# Reading a nanobody's interface with an excisionase-family protein

The target is an excisionase-family DNA binding domain-containing protein from Microbacterium, possibly just one domain of it. The binder is a 125-residue nanobody.

Target sequence: MRTGDSLHKPNWASIQTVAEYLDVSDDTIRRMIARGDIPARRFGPRLIRIDMNLLEAAREPVVLTEDQA

Starting nanobody: DVQLVESGGGSVQAGGSLRLSCAASGKGVFILFMGWFRQAPGKEREGVAAGSRVSGRTYYADSVKGRFTVSLDNAENTVYLQMNSLKPEDTALYYCAAARVVAGDPLDPKEYDYWGQGTQVTVSS

Computed backbone of the complex, before any changes:
Amino acid sequence: MRTGDSLHKPNWASIQTVAEYLDVSDDTIRRMIARGDIPARRFGPRLIRIDMNLLEAAREPVVLTEDQA
Amino acid sequence: DVQLVESGGGSVQAGGSLRLSCAASGKGVFILFMGWFRQAPGKEREGVAAGSRVSGRTYYADSVKGRFTVSLDNAENTVYLQMNSLKPEDTALYYCAAARVVAGDPLDPKEYDYWGQGTQVTVSS
Repeated sequence: MRTGDSLHKPNWASIQTVAEYLDVSDDTIRRMIARGDIPARRFGPRLIRIDMNLLEAAREPVVLTEDQA
Repeated sequence: DVQLVESGGGSVQAGGSLRLSCAASGKGVFILFMGWFRQAPGKEREGVAAGSRVSGRTYYADSVKGRFTVSLDNAENTVYLQMNSLKPEDTALYYCAAARVVAGDPLDPKEYDYWGQGTQVTVSS
């Protein structure tokens, strides 16, 4: 098992970028941050960033099948 | 689609404990929330407990606070529900559920995209 330096480097993204990535509204992301469902960091009064590496932890393993309808 | 498989249901005397498990697998979809819902005969499905897989934040229905604990094991893609001090009114079919995001109430069934088949919990007095 390797806990490499890349696991400690944040990948900061805006609320808009995360919303586009997840295909939801900016307001959905803002509500989840406000509730504490998504960790976010404030770099200024209106400068909020989300570490995309933390979101990747919520991705389920891919199971490939022949029947992909 | 994401598959959810529940286990751990059964019958127990009032005051007893049960632990439910739910394993998730699927097409690499983001699942930010997993949770437990229940439905007793003649009643609407209601949220029991849920949590964020990213932050670990948890939510509980008032009727189960202090008795039930939801926990998430991201390494195993599994959510658990530890049910202690069980009461006859906890008798229901318990469902595991998962959601990409939760815009509103984490205990609202309408927020959840994927559902398991359910596991029966019966608490006798």

Residues are numbered sequentially along each chain, not by an antibody scheme. Every structure and binding effect here is a computed estimate, and none has been measured.

The starting design uses all three binding loops. CDR1 forms backbone hydrogen bonds with target Ala58, Arg59 and Glu60, and rests Phe30 against a patch that includes target Tyr21, Leu22 and Leu55. CDR2 covers the target loop from Gly36 to Pro39. CDR3 reaches target Leu22, Val24, Thr28, Met32 and Arg35. This design is the first running best, and each variant is built on and compared with the running best of the moment.

## 1. Positions 28 and 106

Is predicted binding increased, decreased or unchanged by glycine 28 to histidine together with proline 106 to tryptophan? Decreased.

Gly28 hydrogen-bonds through its backbone to target Arg59 and Glu60, while Pro106 only grazes target Arg35. The variant cannot be placed reliably on the target. A side chain at 28 may crowd that backbone pairing, but either replacement could be responsible, and both are dropped.

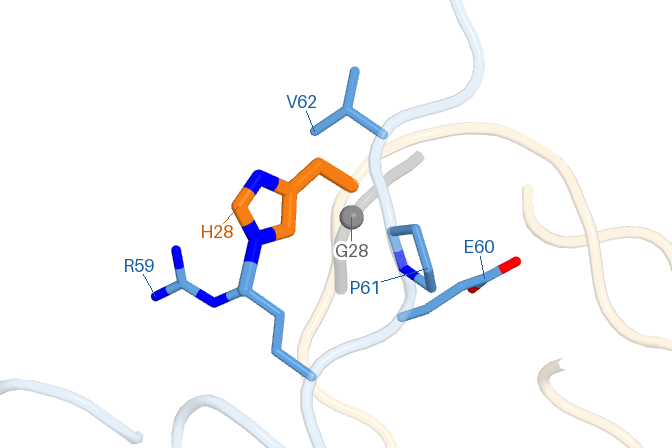
Glycine 28 to histidine near target Arg59, Glu60, Pro61 and Val62, with the old side chain gray, the new one orange and target residues blue. The close-ups each come from a single predicted structure, whose polar contacts are dashed; only those that persist from model to model count as bonds in the text.

## 2. Position 106

Does proline 106 to arginine weaken or strengthen the predicted association? It does neither.

Arg106 forms a salt bridge with target Asp37 and a hydrogen bond to the backbone of target Arg35. It also brings its positive charge close to that arginine's, and several CDR2 contacts disappear. Gains and costs plausibly cancel, and proline stays.

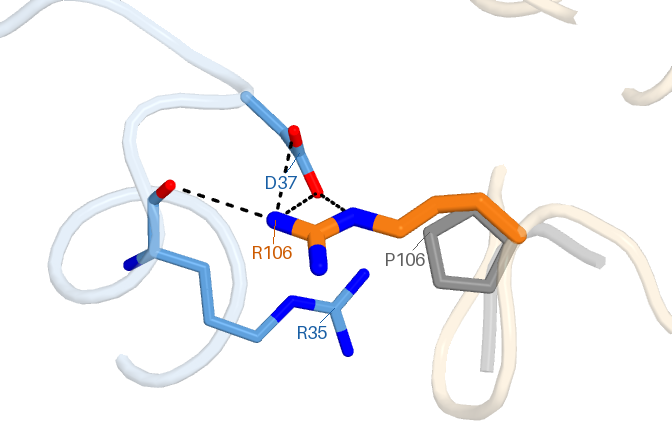
Proline 106 to arginine beside target Arg35 and Asp37.

## 3. Position 30

How does predicted affinity respond to phenylalanine 30 to tyrosine? It holds steady.

The tyrosine adds a hydrogen bond to target Glu56 but loses touch with target Tyr21 and Ala58, and binder Val54 leaves target Leu55. A polar gain seems to be paid for in packing, so the running best stands.

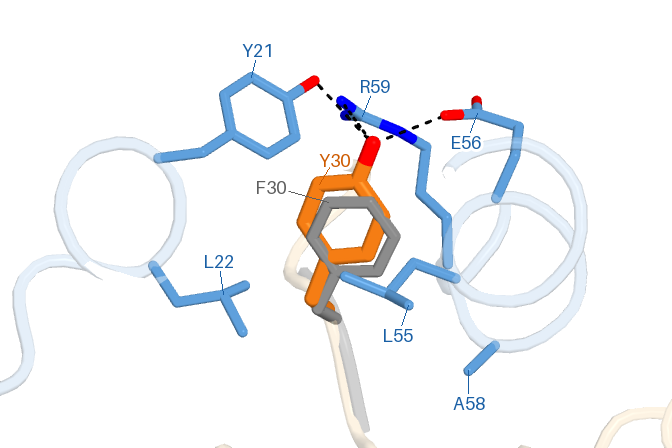
Phenylalanine 30 to tyrosine among target Tyr21, Leu22, Leu55, Glu56, Ala58 and Arg59.

## 4. Position 104

What is the expected outcome of glycine 104 to glutamate? Probably unchanged binding.

A backbone hydrogen bond to target Arg35 gives way to a salt bridge with target Arg31. This looks like an even trade, and it is not carried forward.

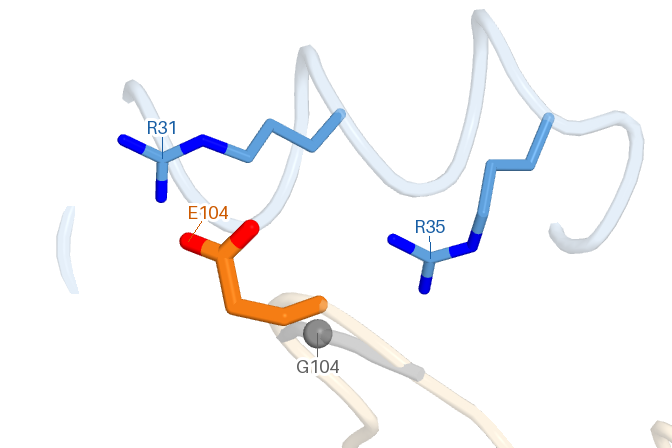
Glycine 104 to glutamate near target Arg31 and Arg35.

## 5. Positions 101 and 103

How should we classify the predicted effect on binding of valine 101 to isoleucine plus alanine 103 to tyrosine? As an increase, making this the running best.

Ile101 keeps valine's contacts with target Val24 and Met32, though not with Thr28. Tyr103, like the alanine, touches target Thr28 and bonds through its backbone to target Arg35. Larger side chains may cover this partly nonpolar surface more fully, but the contacts show no clear gain, and neither replacement can take the credit alone.

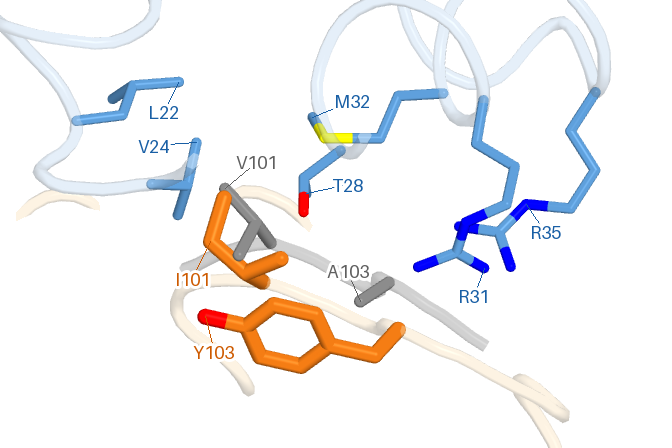
Valine 101 to isoleucine and alanine 103 to tyrosine near target Leu22, Val24, Thr28, Arg31, Met32 and Arg35.

## 6. Position 32

Is the modelled association weaker or stronger with leucine 32 to isoleucine? Weaker.

Leu32 lies against target Ile38, whereas Ile32 meets target Met32 instead. Branching closer to the backbone may suit this spot less well, even though binder Phe30 gains contacts. Leucine stays.

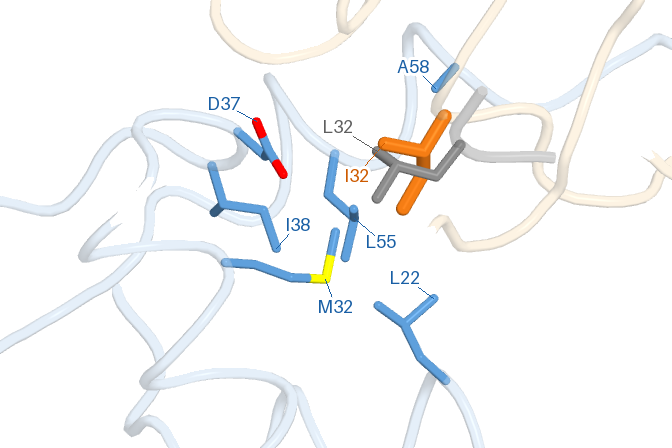
Leucine 32 to isoleucine among target Leu22, Met32, Asp37, Ile38, Leu55 and Ala58.

## 7. Position 53

What happens to predicted affinity with arginine 53 to leucine? It falls.

Arg53 hydrogen-bonds to the backbone of target Ala57 and Ala58, at the end of a helix. Leucine's side chain cannot donate such bonds, which may be why the model finds no dependable binding arrangement. Arginine stays.

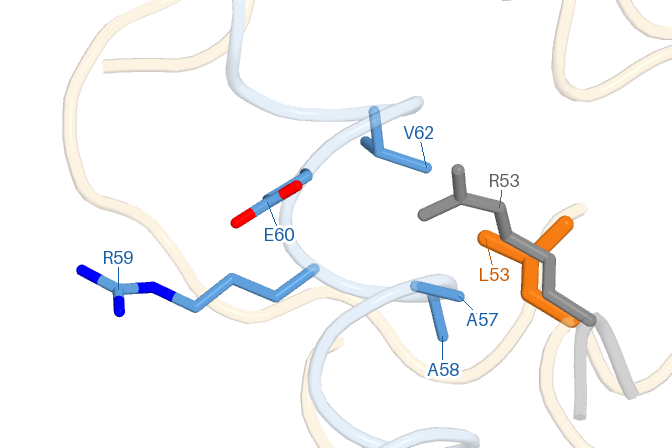
Arginine 53 to leucine near target Ala57, Ala58, Arg59, Glu60 and Val62.

## 8. Position 29

What should we expect from valine 29 to histidine? Probably no change in binding.

Both residues pair with target Glu60 backbone to backbone, and the histidine ring adds no contact. The running best keeps valine.

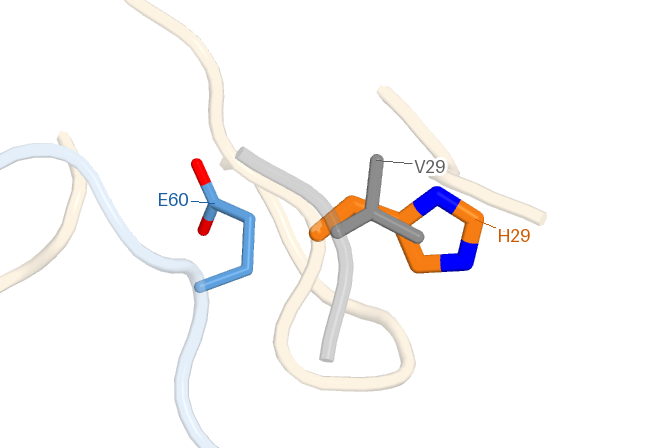
Valine 29 to histidine beside target Glu60.

## 9. Position 30

Does phenylalanine 30 to isoleucine leave predicted binding increased, decreased or unchanged? Increased, and the variant becomes the running best.

Phe30 at this stage touches target Leu22, Leu55 and Ala58. Ile30 keeps the leucines, gives up Ala58 and reaches target Tyr21 and Arg59. Binder Gly26 also gains a backbone pairing with target Val63. A compact aliphatic side chain may let CDR1 settle better than either aromatic ring does.

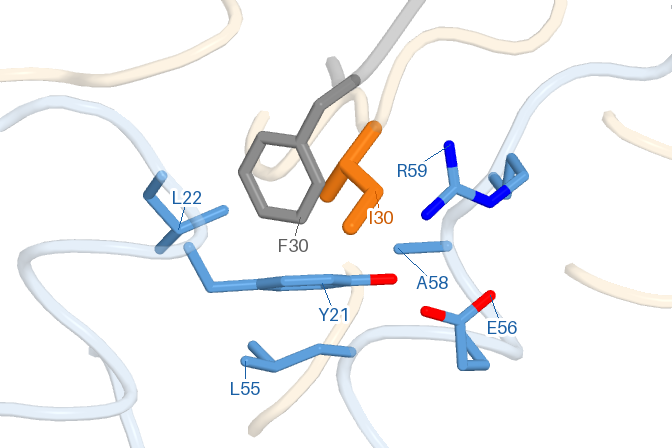
Phenylalanine 30 to isoleucine among target Tyr21, Leu22, Leu55, Glu56, Ala58 and Arg59.

## 10. Position 106

On this running best, does proline 106 to arginine weaken or strengthen the predicted association? It weakens it.

The proline has no consistent target contact here. Arginine again bridges to target Asp37 while sitting near the like charge of target Arg35, and binder Ser55 loses its bond to the target Asp37 backbone and its contact with target Pro39. Disturbing CDR2 may now cost more than the salt bridge repays. Proline stays.

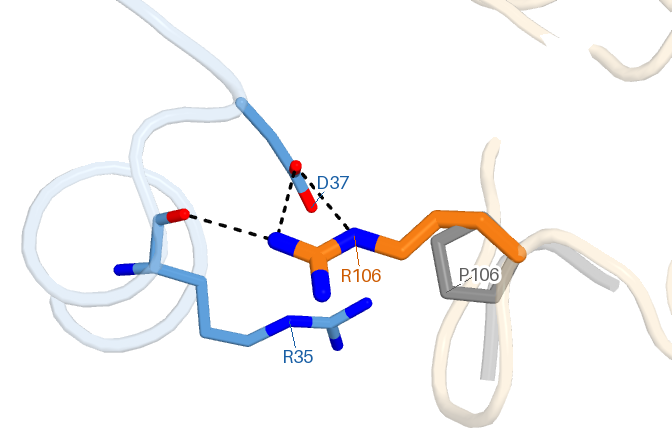
Proline 106 to arginine next to target Arg35 and Asp37.

## 11. Positions 33 and 103

How does predicted affinity change with phenylalanine 33 to alanine and tyrosine 103 to alanine? It falls.

Position 33 loses its contact with target Asp37. Position 103 loses target Thr28 but keeps its backbone bond to target Arg35. Removing the rings presumably leaves surface uncovered, though their shares cannot be separated. Both replacements are dropped.

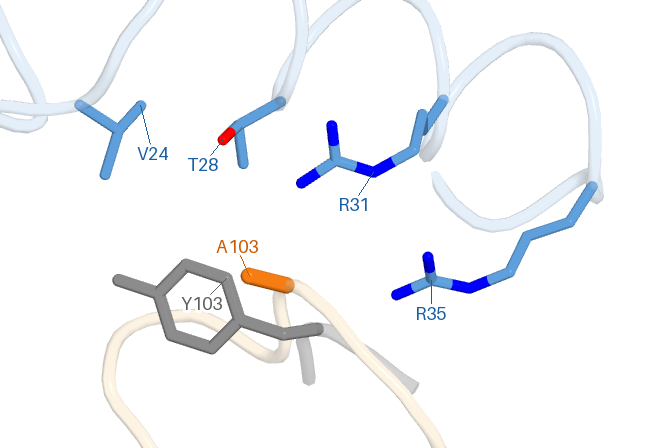
Tyrosine 103 to alanine near target Val24, Thr28, Arg31 and Arg35.

## 12. Position 100

What is the expected binding outcome of arginine 100 to glycine? Probably greatly diminished binding.

Arg100 hydrogen-bonds to the backbone of target Leu22. Glycine makes no lasting contact, and binder Ile30 slips off target Leu55. Beyond the lost bond, glycine's flexibility may loosen CDR3. Arginine stays.

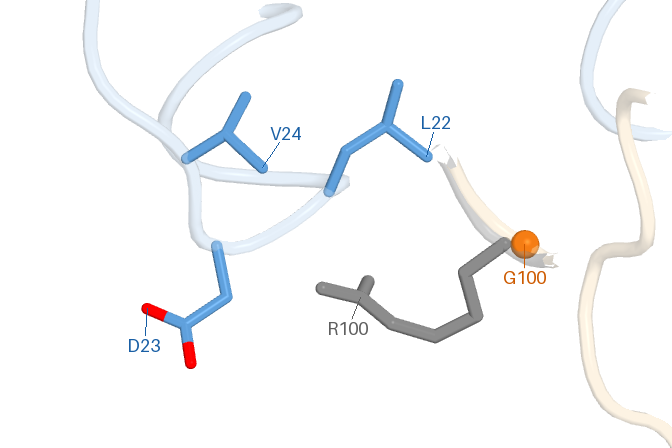
Arginine 100 to glycine near target Leu22, Asp23 and Val24.

## 13. Position 103

Is predicted binding increased, decreased or unchanged by tyrosine 103 to glycine? Decreased.

Gly103 bonds through its backbone to target Arg31 as well as Arg35, but no longer covers target Thr28. With this position changed alone, we have evidence that the tyrosine contributes, perhaps through packing or by steadying the loop. It stays.

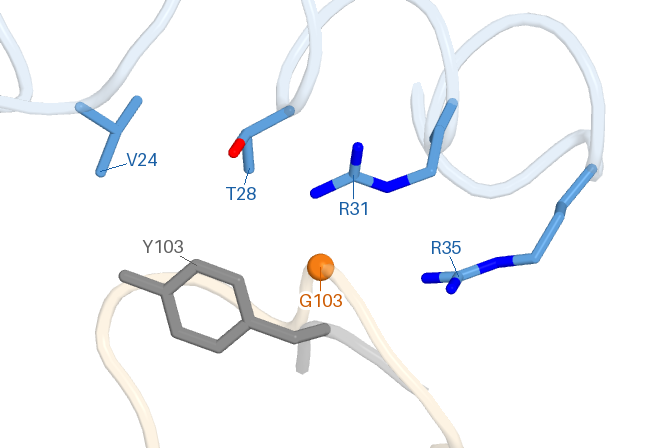
Tyrosine 103 to glycine near target Val24, Thr28, Arg31 and Arg35.

## 14. Position 33

Does phenylalanine 33 to tyrosine weaken or strengthen the modelled association? It strengthens it, giving a new running best.

The ring still lies against target Asp37 and now meets target Met32, while the tyrosine hydrogen-bonds to target Arg35 and Asp37. A hydroxyl can both donate and accept, which likely suits these oppositely charged neighbors. Unlike the same replacement at 30, it costs the ring no packing, although binder Ile30 loses target Leu55.

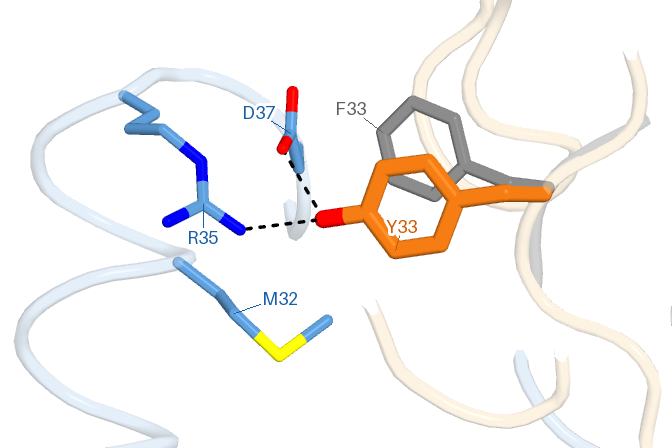
Phenylalanine 33 to tyrosine beside target Met32, Arg35 and Asp37.

## 15. Position 102

Where does predicted affinity go with valine 102 to leucine? Down.

Val102 bonds through its backbone to target Arg35. Leu102 only brushes that residue, and binder Tyr103 loses its own bond to it. Valine may help hold the loop in the shape those bonds require, and it is retained.

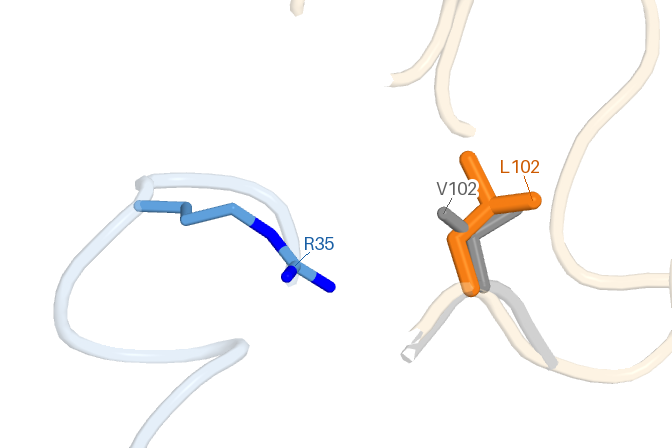
Valine 102 to leucine beside target Arg35.

## 16. Position 55

What outcome should we expect from serine 55 to glutamate? Probably much poorer binding.

Ser55 nestles against target Asp37 and Pro39, hydrogen-bonding to the backbone of target Gly36 and Asp37. The variant yields no trustworthy placement. Glutamate is longer, lacks the hydroxyl donor and would put negative charge near an aspartate, any of which could hurt. Serine stays.

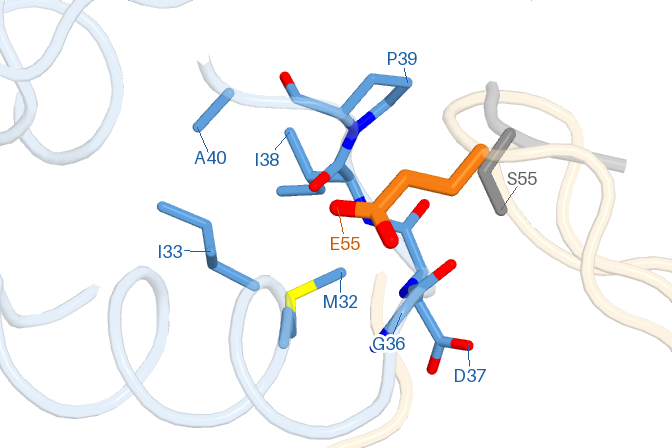
Serine 55 to glutamate, laid onto the earlier design's pose, near target Met32, Ile33 and Gly36 through Ala40.

## 17. Positions 31 and 54

How should we classify the predicted effect on binding of isoleucine 31 to valine with valine 54 to aspartate? As a large decrease.

Ile31 pairs with the backbone of target Ala58 and touches target Glu60. Val54 sits against target Pro39, Leu54 and Leu55. The variant has no reliable docking position. A charge on that nonpolar patch is the likelier cause, but it is not tested alone. Neither replacement is kept.

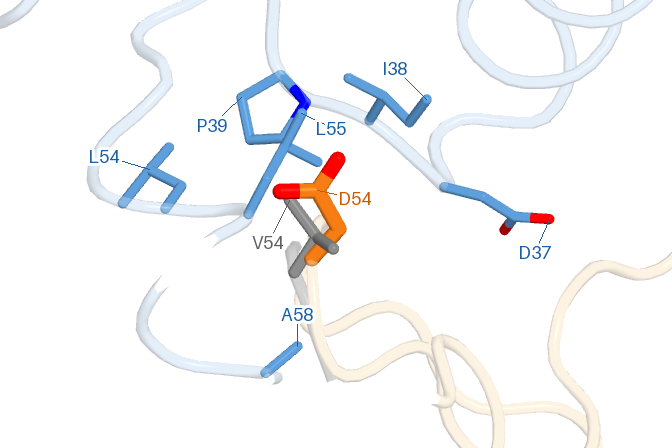
Valine 54 to aspartate, laid onto the earlier design's pose, near target Asp37, Ile38, Pro39, Leu54, Leu55 and Ala58.

## 18. Position 31

Does isoleucine 31 to asparagine weaken or strengthen the predicted association? Neither, so isoleucine stays.

The backbone pairing with target Ala58 survives, and a hydrogen bond replaces the packing against target Glu60. This tolerance adds to the suspicion that binder Asp54 caused the previous loss.

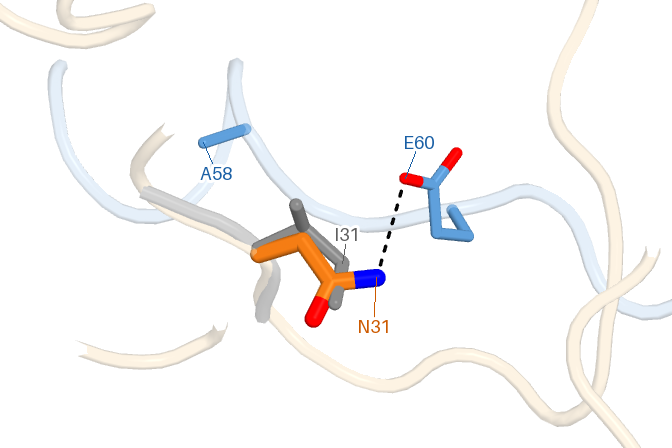
Isoleucine 31 to asparagine near target Ala58 and Glu60.

## 19. Position 29

How does predicted affinity respond to valine 29 to isoleucine? It rises, and this variant becomes the running best.

Ile29 keeps the backbone pairing with target Glu60 and, unlike valine or histidine, also leans against that residue. The backbones of binder residues 26, 27 and 29 gain bonds to it too. This closer fit seems to outweigh the losses, which include the salt bridge from binder Arg53 to target Glu60.

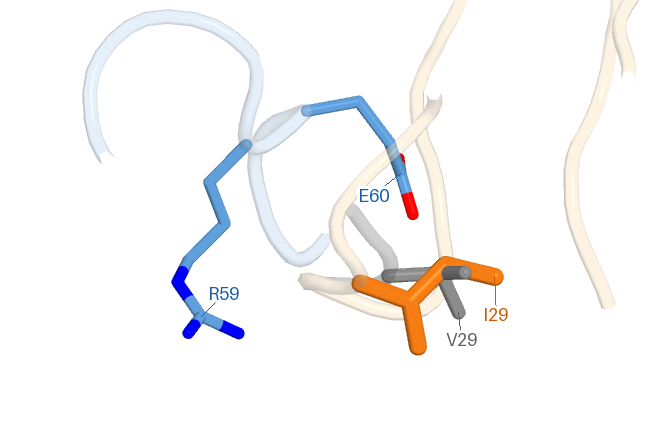
Valine 29 to isoleucine beside target Arg59 and Glu60.

## What this target wants

The overall best carries valine 29 to isoleucine, phenylalanine 30 to isoleucine, phenylalanine 33 to tyrosine, valine 101 to isoleucine and alanine 103 to tyrosine. It is predicted to bind far better than the starting design, with a confidently modelled interface.

Final nanobody: DVQLVESGGGSVQAGGSLRLSCAASGKGIIILYMGWFRQAPGKEREGVAAGSRVSGRTYYADSVKGRFTVSLDNAENTVYLQMNSLKPEDTALYYCAAARIVYGDPLDPKEYDYWGQGTQVTVSS

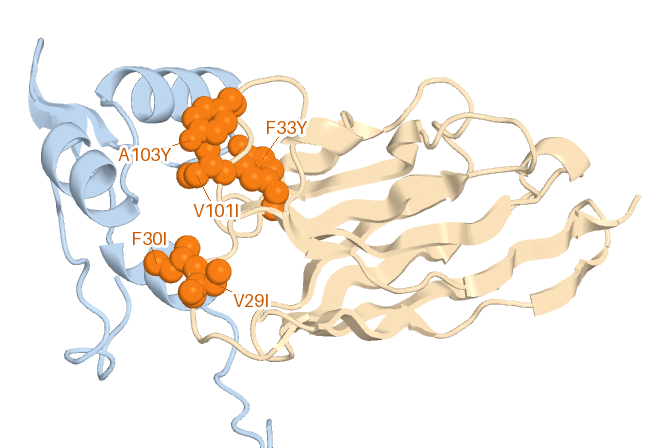
The whole final complex, with the target pale blue, the binder pale orange and side chains that differ from the start as orange spheres.

In CDR1, the predictions favor a backbone that runs closely along target Ala58 to Val63. Isoleucine suits 29, against target Glu60, and 30, against the patch around target Leu22. Position 31 works mainly through its backbone, leucine is preferred to isoleucine at 32, and tyrosine at 33 serves both target Arg35 and Asp37.

In CDR2, they favor side chains that bond to the target's backbone: arginine at 53 and a small serine at 55. Between them, 54 probably needs to stay nonpolar.

In CDR3, they favor Arg100 reaching the backbone of target Leu22, Ile101 over target Val24 and Met32, and Tyr103 over target Thr28. Val102 appears to support the loop's backbone bonds to target Arg35.

The predictions argue against acidic residues at 55 and probably 54, against glycine at 100 or 103, and against adding bulk at 28 and 106 together. Nor do they reward salt bridges for their own sake, since those introduced at 104 and 106 displace other contacts and bring no gain.